The surface this antibody covers is mostly loop. One long, flexible stretch, rich in glycine and small polar residues, runs up to a tyrosine. Beside it lies a second, shorter loop with a leucine at its centre, and behind both sit helices that offer histidine, threonine and several acids. The target is an IrrE N-terminal-like domain-containing protein from Eubacteriales, and the binder is an antibody Fv with a heavy chain (HC) and a light chain (LC). All structures and effects described here come from computation; none has been measured in an experiment.

Target sequence: MNIPEIVRIGGVKYEVRYEEGLNNGTSLAYGHIDYDKTMIRLAPGLQSKQGECKTLLHEILHGVSKHFDLEIENDENTIDALARGLYMVIVDNPEMFGVVPQL

Starting binder sequence: VH: QVQLQESGPGLVKPSETLSVTCTVSGGSDSGRPEAWGWIRQPPGKGLEWIGSIFTGGATLYNPSLKSRVTISVDTSKNQFSLKLSSVTAADTAVYYCARVLLYEDRPGQTVTPLSFDHWGQGTLVTVSS VL: DIQMTQSPSTLSASVGDSVTITCRASQSVDIYVAWYQQKPGKAPKLLIYKTSTLQSGVPSRFSGSGSGTEFTLTISSLQPDDFATYYCQQFWNLAFTFGQGTKLEIK

The predicted pose of the binder on its target:
Amino acid sequence: MNIPEIVRIGGVKYEVRYEEGLNNGTSLAYGHIDYDKTMIRLAPGLQSKQGECKTLLHEILHGVSKHFDLEIENDENTIDALARGLYMVIVDNPEMFGVVPQL
Amino acid sequence: QVQLQESGPGLVKPSETLSVTCTVSGGSDSGRPEAWGWIRQPPGKGLEWIGSIFTGGATLYNPSLKSRVTISVDTSKNQFSLKLSSVTAADTAVYYCARVLLYEDRPGQTVTPLSFDHWGQGTLVTVSS
Amino acid sequence: DIQMTQSPSTLSASVGDSVTITCRASQSVDIYVAWYQQKPGKAPKLLIYKTSTLQSGVPSRFSGSGSGTEFTLTISSLQPDDFATYYCQQFWNLAFTFGQGTKLEIK
């Protein structure tokens, strides 16, 4: 699974960028979604490429939950578990998530 | 049951580069990021953190040593290595590798390095002519 | 850089005593302090992290408290195995710093 430059969530284009120094001086952030700027930021080098993919899915699930005004948007435990679970489904079933035919 | 073991030359000449390698075994794949650190202790003295490295290669270095330190990871061999350049007698110490205890303040969003929860036995490196 | 200053440098006590070791940070580190025990010829052993959280397998006679700039390690009912050197450690501004150590000696 590759990290794209743009992710569409509910018709909104979110720019995906790696950002150095994504921290508050003590806690390091793996990623962050900025709804106002329509941007997803990923920290470089904290985790494997697989971990970065899981983090991107985590931010996407925040975006989806926000788009539908879901209560789970405020529940990091649920969002994280879903992101990790969905990543496993995608990598274990590549034919299901492969190239989509043109209509 | 993570186990860490340092290996290094024992003796290094002044002005040369000190190199120590840590081999990690016994861990399990939790799917979470991991981080590893180097700490040294001169004989009869206290502990000094040298630097740390995350699985993906990001590093944190002690600002007082940063100009001389390189830490790298080789995930294919479950190893991470320390190189300290331009050594003097002041760099004589026991060198420890350790696992960083990472705490996820917000699951999947943020992590805080807290401490070192597993240590190797240490290896003495002496800098002498 | 944030400096961690331990007191006392050496502490003498008897089996059964309760002792307190203090660590002072040069600026606030919130609750991000850990404590280690080290015996001669051995690696440090983590006792406490996040000021007061006991590491798995560490006896409950060890306890930690504090916040901001002042932190304490308390060892109640000292056992012979507790005579060792103790270090505090902070993490703040993306750097680890250790205190200079406190040697706990048998009286």
């Amino acid at each position: 699974m590759n990290i794209p430059e743009i992710v569409r969530i509910g018709g909104v284009k979110y720019e995906v960028r790696y950002e150095e120094g994504l921290n508050n001086g003590t806690s390091l952030a793996y990623g962050h979604i900025d709804y106002d700027k329509t941007m997803i930021r990923l920290a470089p080098g904290l985790q494997s490429k697989q971990g970065e993919c899981k983090t991107l899915l985590h931010e996407i699930l925040h975006g989806v939950s926000k788009h539908f005004d879901l209560e789970i948007e405020n529940d990091e435990n649920t969002i994280d578990a879903l992101a990790r679970g969905l990543y496993m489904v995608i990598v274990d079933n590549p034919e299901m998530f492969g190239v989509v035919p043109q209509l | 049951q993570v186990q860490l073991q340092e290996s290094g030359p024992g003796l290094v000449k002044p002005s040369e580069t000190l190199s120590v390698t840590c081999t990690v075994s016994g861990g399990s794949d939790s799917g979470r990021p991991e981080a590893w650190g180097w700490i040294r202790q001169p004989p009869g003295k206290g502990l000094e953190w040298i630097g740390s490295i995350f699985t993906g290669g990001a590093t944190l270095y002690n600002p007082s040593l940063k100009s001389r330190v390189t830490i790298s990871v080789d995930t294919s061999k479950n190893q991470f290595s320390l190189k300290l350049s331009s050594v003097t007698a002041a760099d004589t110490a026991v060198y420890y590798c350790a696992r960083v205890l990472l705490y996820e303040d917000r699951p999947g969003q943020t992590v805080t390095p807290l401490s070192f929860d597993h240590w190797g036995q240490g290896t003495l490196v002496t800098v002498s002519s | 850089d944030i400096q961690m200053t331990q007191s006392p440098s050496t502490l003498s006590a008897s089996v059964g005593d309760s002792v307190t070791i203090t660590c002072r940070a040069s600026q606030s580190v919130d609750i991000y302090v850990a404590w280690y025990q080290q015996k001669p010829g051995k690696a440090p052993k983590l006792l406490i992290y996040k000021t007061s959280t006991l590491q798995s397998g560490v006896p409950s006679r060890f306890s930690g408290s504090g916040s901001g700039t002042e932190f304490t390690l308390t060892i109640s009912s000292l056992q012979p195995d507790d005579f060792a050197t103790y270090y505090c450690q902070q993490f703040w501004n993306l750097a680890f710093t250790f205190g200079q150590g406190t040697k706990l000696e048998i009286k």

Residues are numbered sequentially along each chain, not by an antibody scheme. In the starting model, LC Y32, F91, W92 and L94 gather around target residues N23 to L28. HC F54 packs against target L28 and L46, while HC G56, G57 and A58 hydrogen-bond through their backbones to target G45. The long HC CDR3 spans the middle, pairing its backbone with target L28 and Y30 and reaching the helices through R106, P107 and Q109. Each design below is compared with the parent sequence, the best found so far.

Let's talk about HC R32K with LC W92R. Together they are predicted to leave binding to the target about unchanged, so the parent sequence stays. HC R32, in CDR1, forms a salt bridge with target D80; K32 makes no steady contact. LC W92, in CDR3, packs on target T26, whereas R92 hydrogen-bonds to T26 through both backbone and side chain. The neighbouring LC N93 loses its backbone hydrogen bond with target G25. The new polar contacts may offset the lost ones, but the pair cannot be separated.

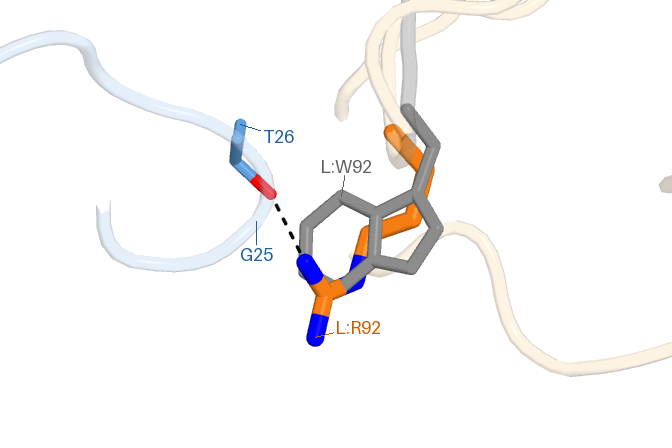
Close-up of LC W92R beside target G25 and T26, with the old side chain in gray, the new one in orange and the target residues in blue. The close-ups each come from a single predicted structure, whose polar contacts are dashed; the discussion ignores those that don't recur across predictions.

In summary, for HC F54P the predicted direction of binding is downward, and by a large margin; the parent sequence is kept. F54 sits in HC CDR2 and lays its aromatic ring against target L28 and L46. The model with P54 does not settle into a reliable pose, so its contacts cannot be read. A likely reason for the loss is that proline is too small to replace the broad greasy face of phenylalanine.

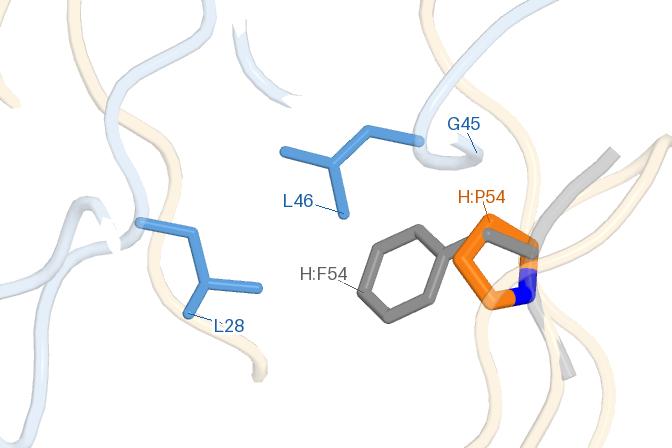
Close-up of HC F54P, with the variant laid onto the earlier design's pose, near target L28, G45 and L46.

Binding to the target is what is examined for the HC P33L variant, and the predicted result is near parity with the parent sequence, which remains in place. P33, in CDR1, packs on target Y30 and Q47. L33 turns to target L46 instead, and HC A58 joins it there. Meanwhile HC R106 gives up its packing and salt bridge with target E76. The added hydrophobic contact perhaps pays for the lost charge pairing.

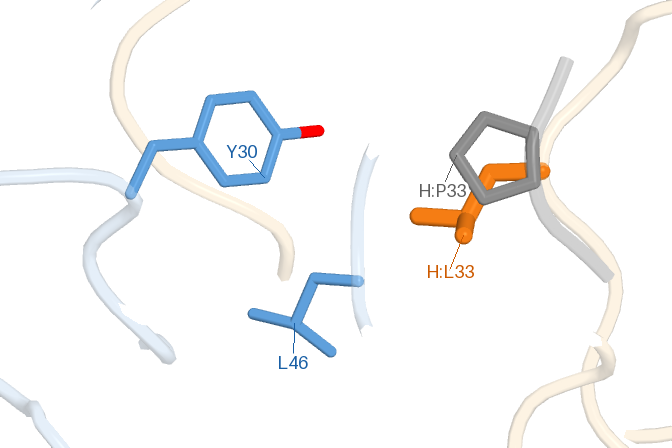
Close-up of HC P33L, with the old binder laid onto the new pose, near target Y30 and L46.

If HC R32K and LC L94Y are applied to the binder together, predicted binding goes down, and the parent sequence stands. K32 again loses the salt bridge with target D80 and is left near the like-charged target R84. LC L94, in CDR3, packs on target N23, G25 and L28 and shares a backbone hydrogen bond with G25. Y94 packs more widely, on L22, G25, T26 and L28, and its side chain hydrogen-bonds to the backbone of N23 and S27. HC T112 loses its hydrogen bond to target S27. The extra tyrosine contacts evidently do not rescue the pair, though the contacts do not show which substitution costs more.

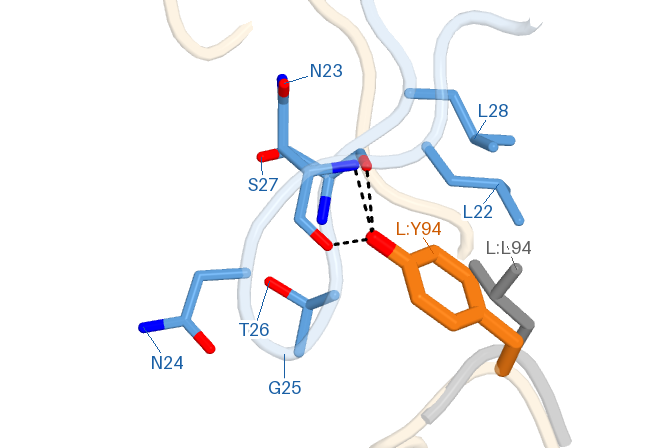
Close-up of LC L94Y among target L22, N23, N24, G25, T26, S27 and L28.

LC Y32F and LC L94A, made together, leave the predicted hold of the binder on the target much looser than in the parent sequence, which is retained. F32, in CDR1, still packs on target T26 as Y32 does. A94 only grazes target G25, although LC W92 moves onto that glycine, and HC R106 no longer packs on target E76. The shrunken side chain at 94 is the more visible change, but the tyrosine's lost hydroxyl could also contribute.

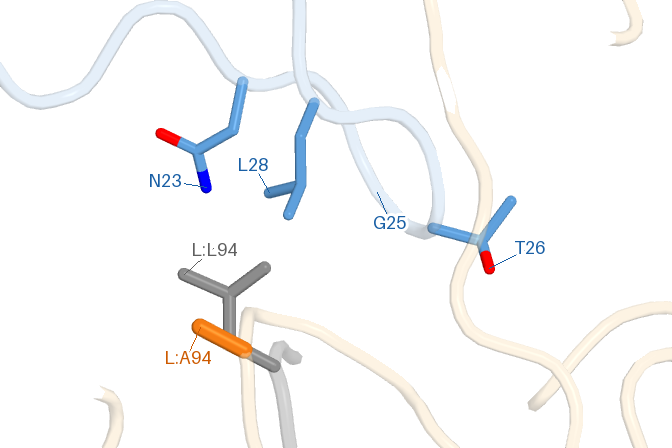
Close-up of LC L94A near target N23, G25, T26 and L28.

Checked in silico, LC L94G looks like a downgrade in predicted binding, so the parent sequence does not change. This substitution stands alone. G94 keeps only a slight contact with target G25 and loses the leucine's packing on N23 and L28. W92 shifts onto G25, and HC R106 again loses its packing on target E76. In this background, glycine probably fails because it has no side chain to fill the space.

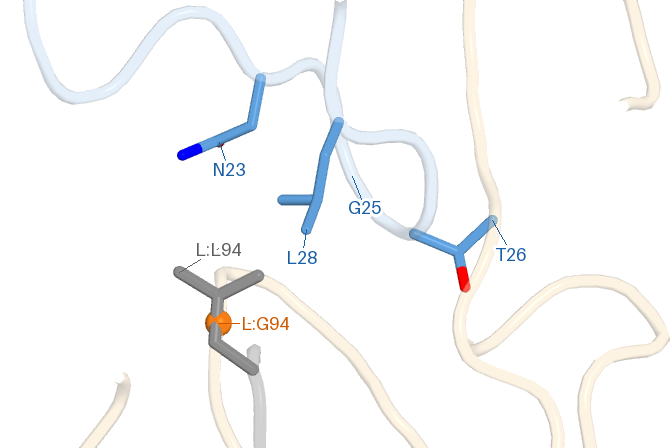
Close-up of LC L94G near target N23, G25, T26 and L28.

Let's talk about HC D105P with LC L94K. The pair is predicted to hurt binding badly, and the parent sequence is kept. D105, in HC CDR3, hydrogen-bonds to target S27; P105 has only marginal contact there. K94 makes no steady contact, where L94 packs on three target residues. Proline lacks the polar side chain that aspartate uses, and lysine puts a charge where a greasy group sat. Either could be responsible.

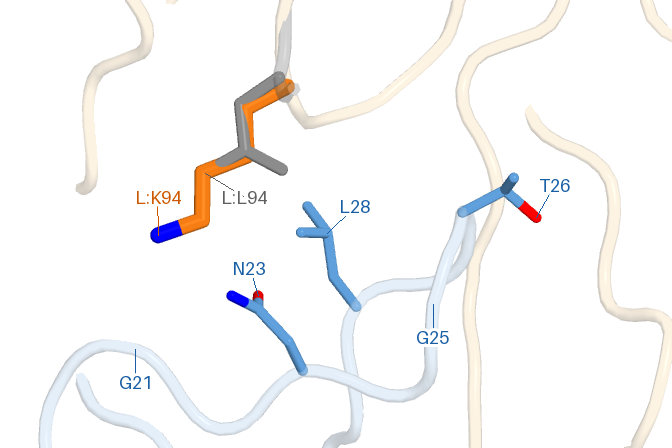
Close-up of LC L94K near target G21, N23, G25, T26 and L28.

In summary, for HC Q109V with LC W92H the predicted direction is flat, and the parent sequence stays. Q109, deep in HC CDR3, pairs its backbone with target Y30, hydrogen-bonds to H58 and E59, and packs on H58 and E76. V109 keeps the backbone pairing and the packing on E76 but loses the other contacts. H92 exchanges the tryptophan's packing on target T26 for a hydrogen bond. That new bond may compensate in part, though the two effects are not isolated.

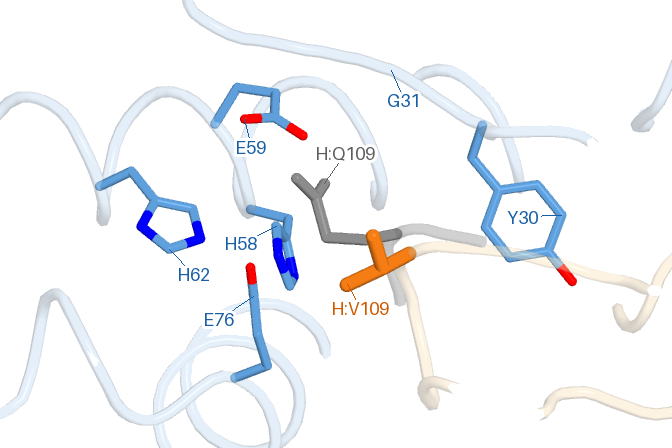
Close-up of HC Q109V near target Y30, G31, H58, E59, H62 and E76.

Binding to the target is what is examined for the HC Q109I variant, and the predicted result is a loss relative to the parent sequence, which is retained. I109 keeps the backbone pairing with target Y30 and the packing on H58, but not the hydrogen bonds to H58 and E59 or the packing on E76. A hydrocarbon side chain cannot form hydrogen bonds, which plausibly explains the cost.

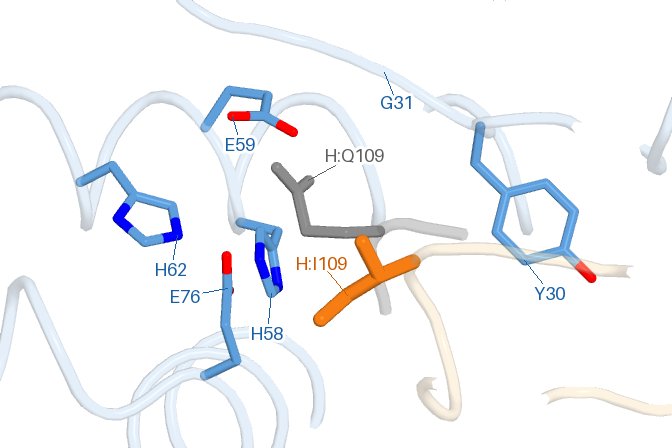
Close-up of HC Q109I near target Y30, G31, H58, E59, H62 and E76.

If HC A58L and HC E104D are applied together, predicted binding goes up, and this design becomes the parent sequence. In CDR2, L58 keeps the backbone hydrogen bond with target G45 and extends its packing from G45 to L46. In CDR3, D104 keeps the hydrogen bond to target Y30 and also packs on it, and the close approach of like charge to target D80 is no longer seen. HC R106 leaves E76 and hydrogen-bonds to target Q47 and T55. The larger greasy side chain at 58 suits L46, but the gain belongs to the pair.

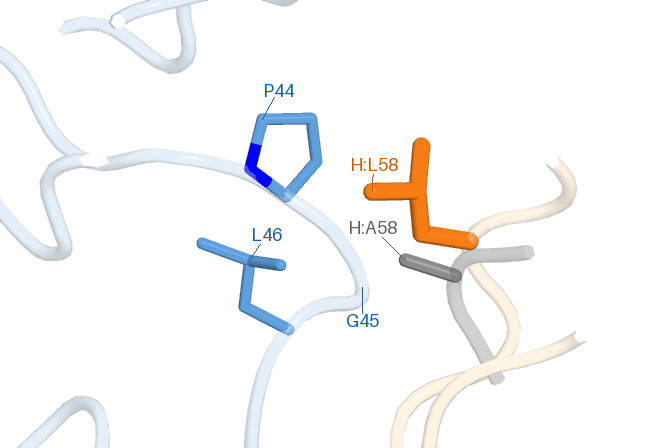
Close-up of HC A58L near target P44, G45 and L46.

HC G56R leaves the predicted hold of the binder on the target tighter than before, and it is carried forward into the parent sequence. G56, also in CDR2, offers only a backbone hydrogen bond with target G45. R56 gives that up and packs along G45, L46, Q47 and S48. HC L58 gains packing on target L28, while HC G57, R106 and Q109 each lose a hydrogen bond. The long side chain probably earns its place by covering much more of the loop.

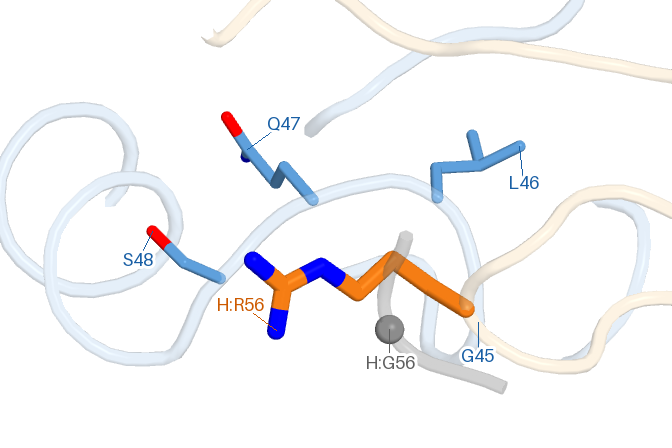
Close-up of HC G56R along target G45, L46, Q47 and S48.

Checked in silico, LC L94A on this new background looks like a wash for predicted binding, so the parent sequence is unchanged. L94 now packs on target N23 and L28; A94 has only faint contact with G21, N23 and L28. LC F91 shifts from target T26 to L28, W92 packs on G25, and HC D104 packs on Y30. These shifts may cover for the smaller side chain.

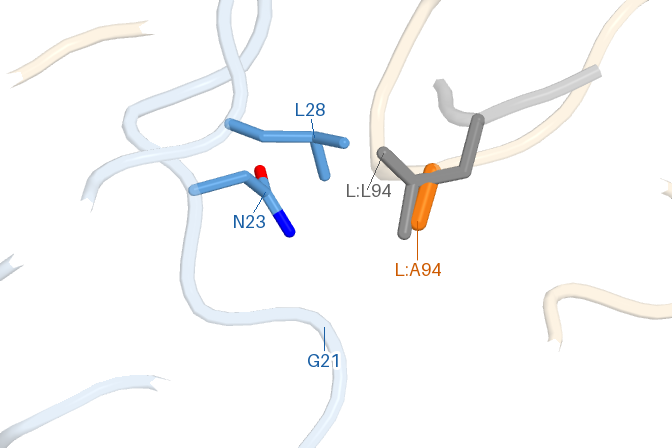
Close-up of LC L94A near target G21, N23 and L28.

Let's talk about LC N93F with LC L94D. The pair is predicted to weaken binding severely, and the parent sequence stays. N93 has a backbone hydrogen bond with target G25; F93 packs on N23 instead. D94 makes no steady contact. An acid is a poor stand-in for leucine beside target L28, which may account for some of the loss, but F93 is not tested alone.

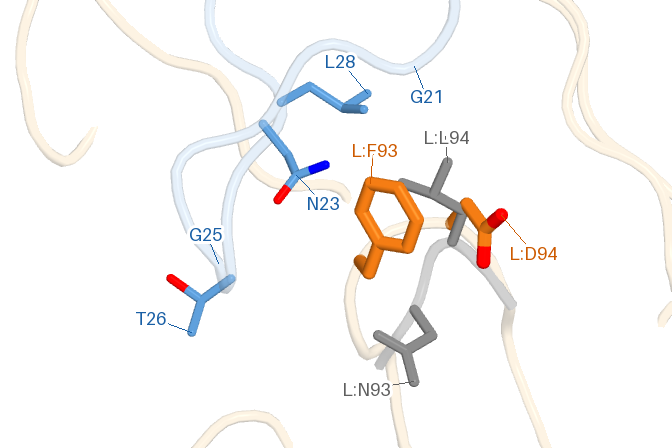
Close-up of LC N93F and L94D near target G21, N23, G25, T26 and L28.

In summary, for HC P107H the predicted direction is downward, and the parent sequence is kept. P107, in CDR3, packs on target E76 and N77. H107 holds on to N77, drops E76 and gains a hydrogen bond to D80. That polar contact apparently does not repay the lost packing, though the contacts alone do not make the loss obvious.

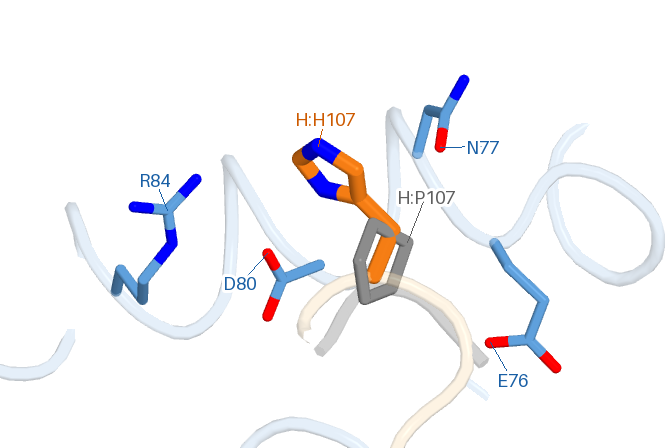
Close-up of HC P107H near target E76, N77, D80 and R84.

Binding to the target is what is examined for the HC S115G variant, and the predicted result is a gain over the parent sequence, so the substitution is adopted. Position 115, near the end of CDR3, touches nothing on the target as either serine or glycine. Elsewhere, LC W92 gains a backbone hydrogen bond to target T26 and L94 packs on T26, while HC T112, HC P113 and LC F91 each lose a packing contact. The contacts do not clearly explain the gain.

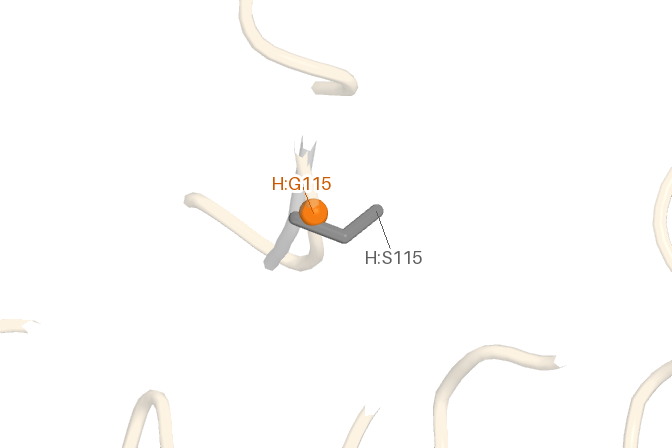
Close-up of HC S115G, with no target residue near enough to be drawn.

The best design therefore carries HC G56R, A58L, E104D and S115G, and its predicted binding is far better than that of the starting sequence.

Final binder sequence: VH: QVQLQESGPGLVKPSETLSVTCTVSGGSDSGRPEAWGWIRQPPGKGLEWIGSIFTRGLTLYNPSLKSRVTISVDTSKNQFSLKLSSVTAADTAVYYCARVLLYDDRPGQTVTPLGFDHWGQGTLVTVSS VL: DIQMTQSPSTLSASVGDSVTITCRASQSVDIYVAWYQQKPGKAPKLLIYKTSTLQSGVPSRFSGSGSGTEFTLTISSLQPDDFATYYCQQFWNLAFTFGQGTKLEIK

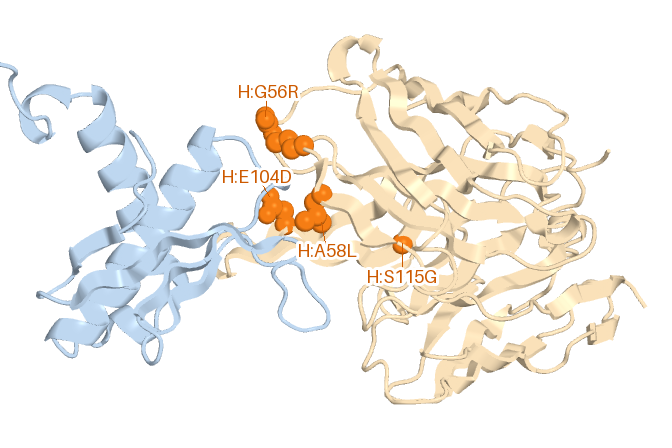
The whole final complex, with the target in pale blue, the binder in pale orange and the side chains that differ from the start as orange spheres.

What this target wants, according to the predictions, is a greasy and well-filled HC CDR2 over its two loops. They favor an aromatic residue at HC 54, against L28 and L46, and a long arginine at 56, lying along G45 to S48. They also favor leucine at 58, though that gain is shared with aspartate at 104, which hydrogen-bonds to Y30. Near the helices, proline at HC 107 is preferred to histidine. Glutamine at 109 is preferred to isoleucine, while valine there is tolerated when paired with LC W92H. At LC 94, leucine is the safe choice: glycine costs binding in the starting background, alanine is neutral in the improved one, and tyrosine, lysine and aspartate appear only in losing pairs. HC 33 accepts leucine, and LC 92 accepts arginine or histidine in pairs that break even. Glycine at HC 115 helps for reasons the contacts leave open. The clearest thing to avoid is proline at HC 54; charge at LC 94 is also suspect, though never tested alone.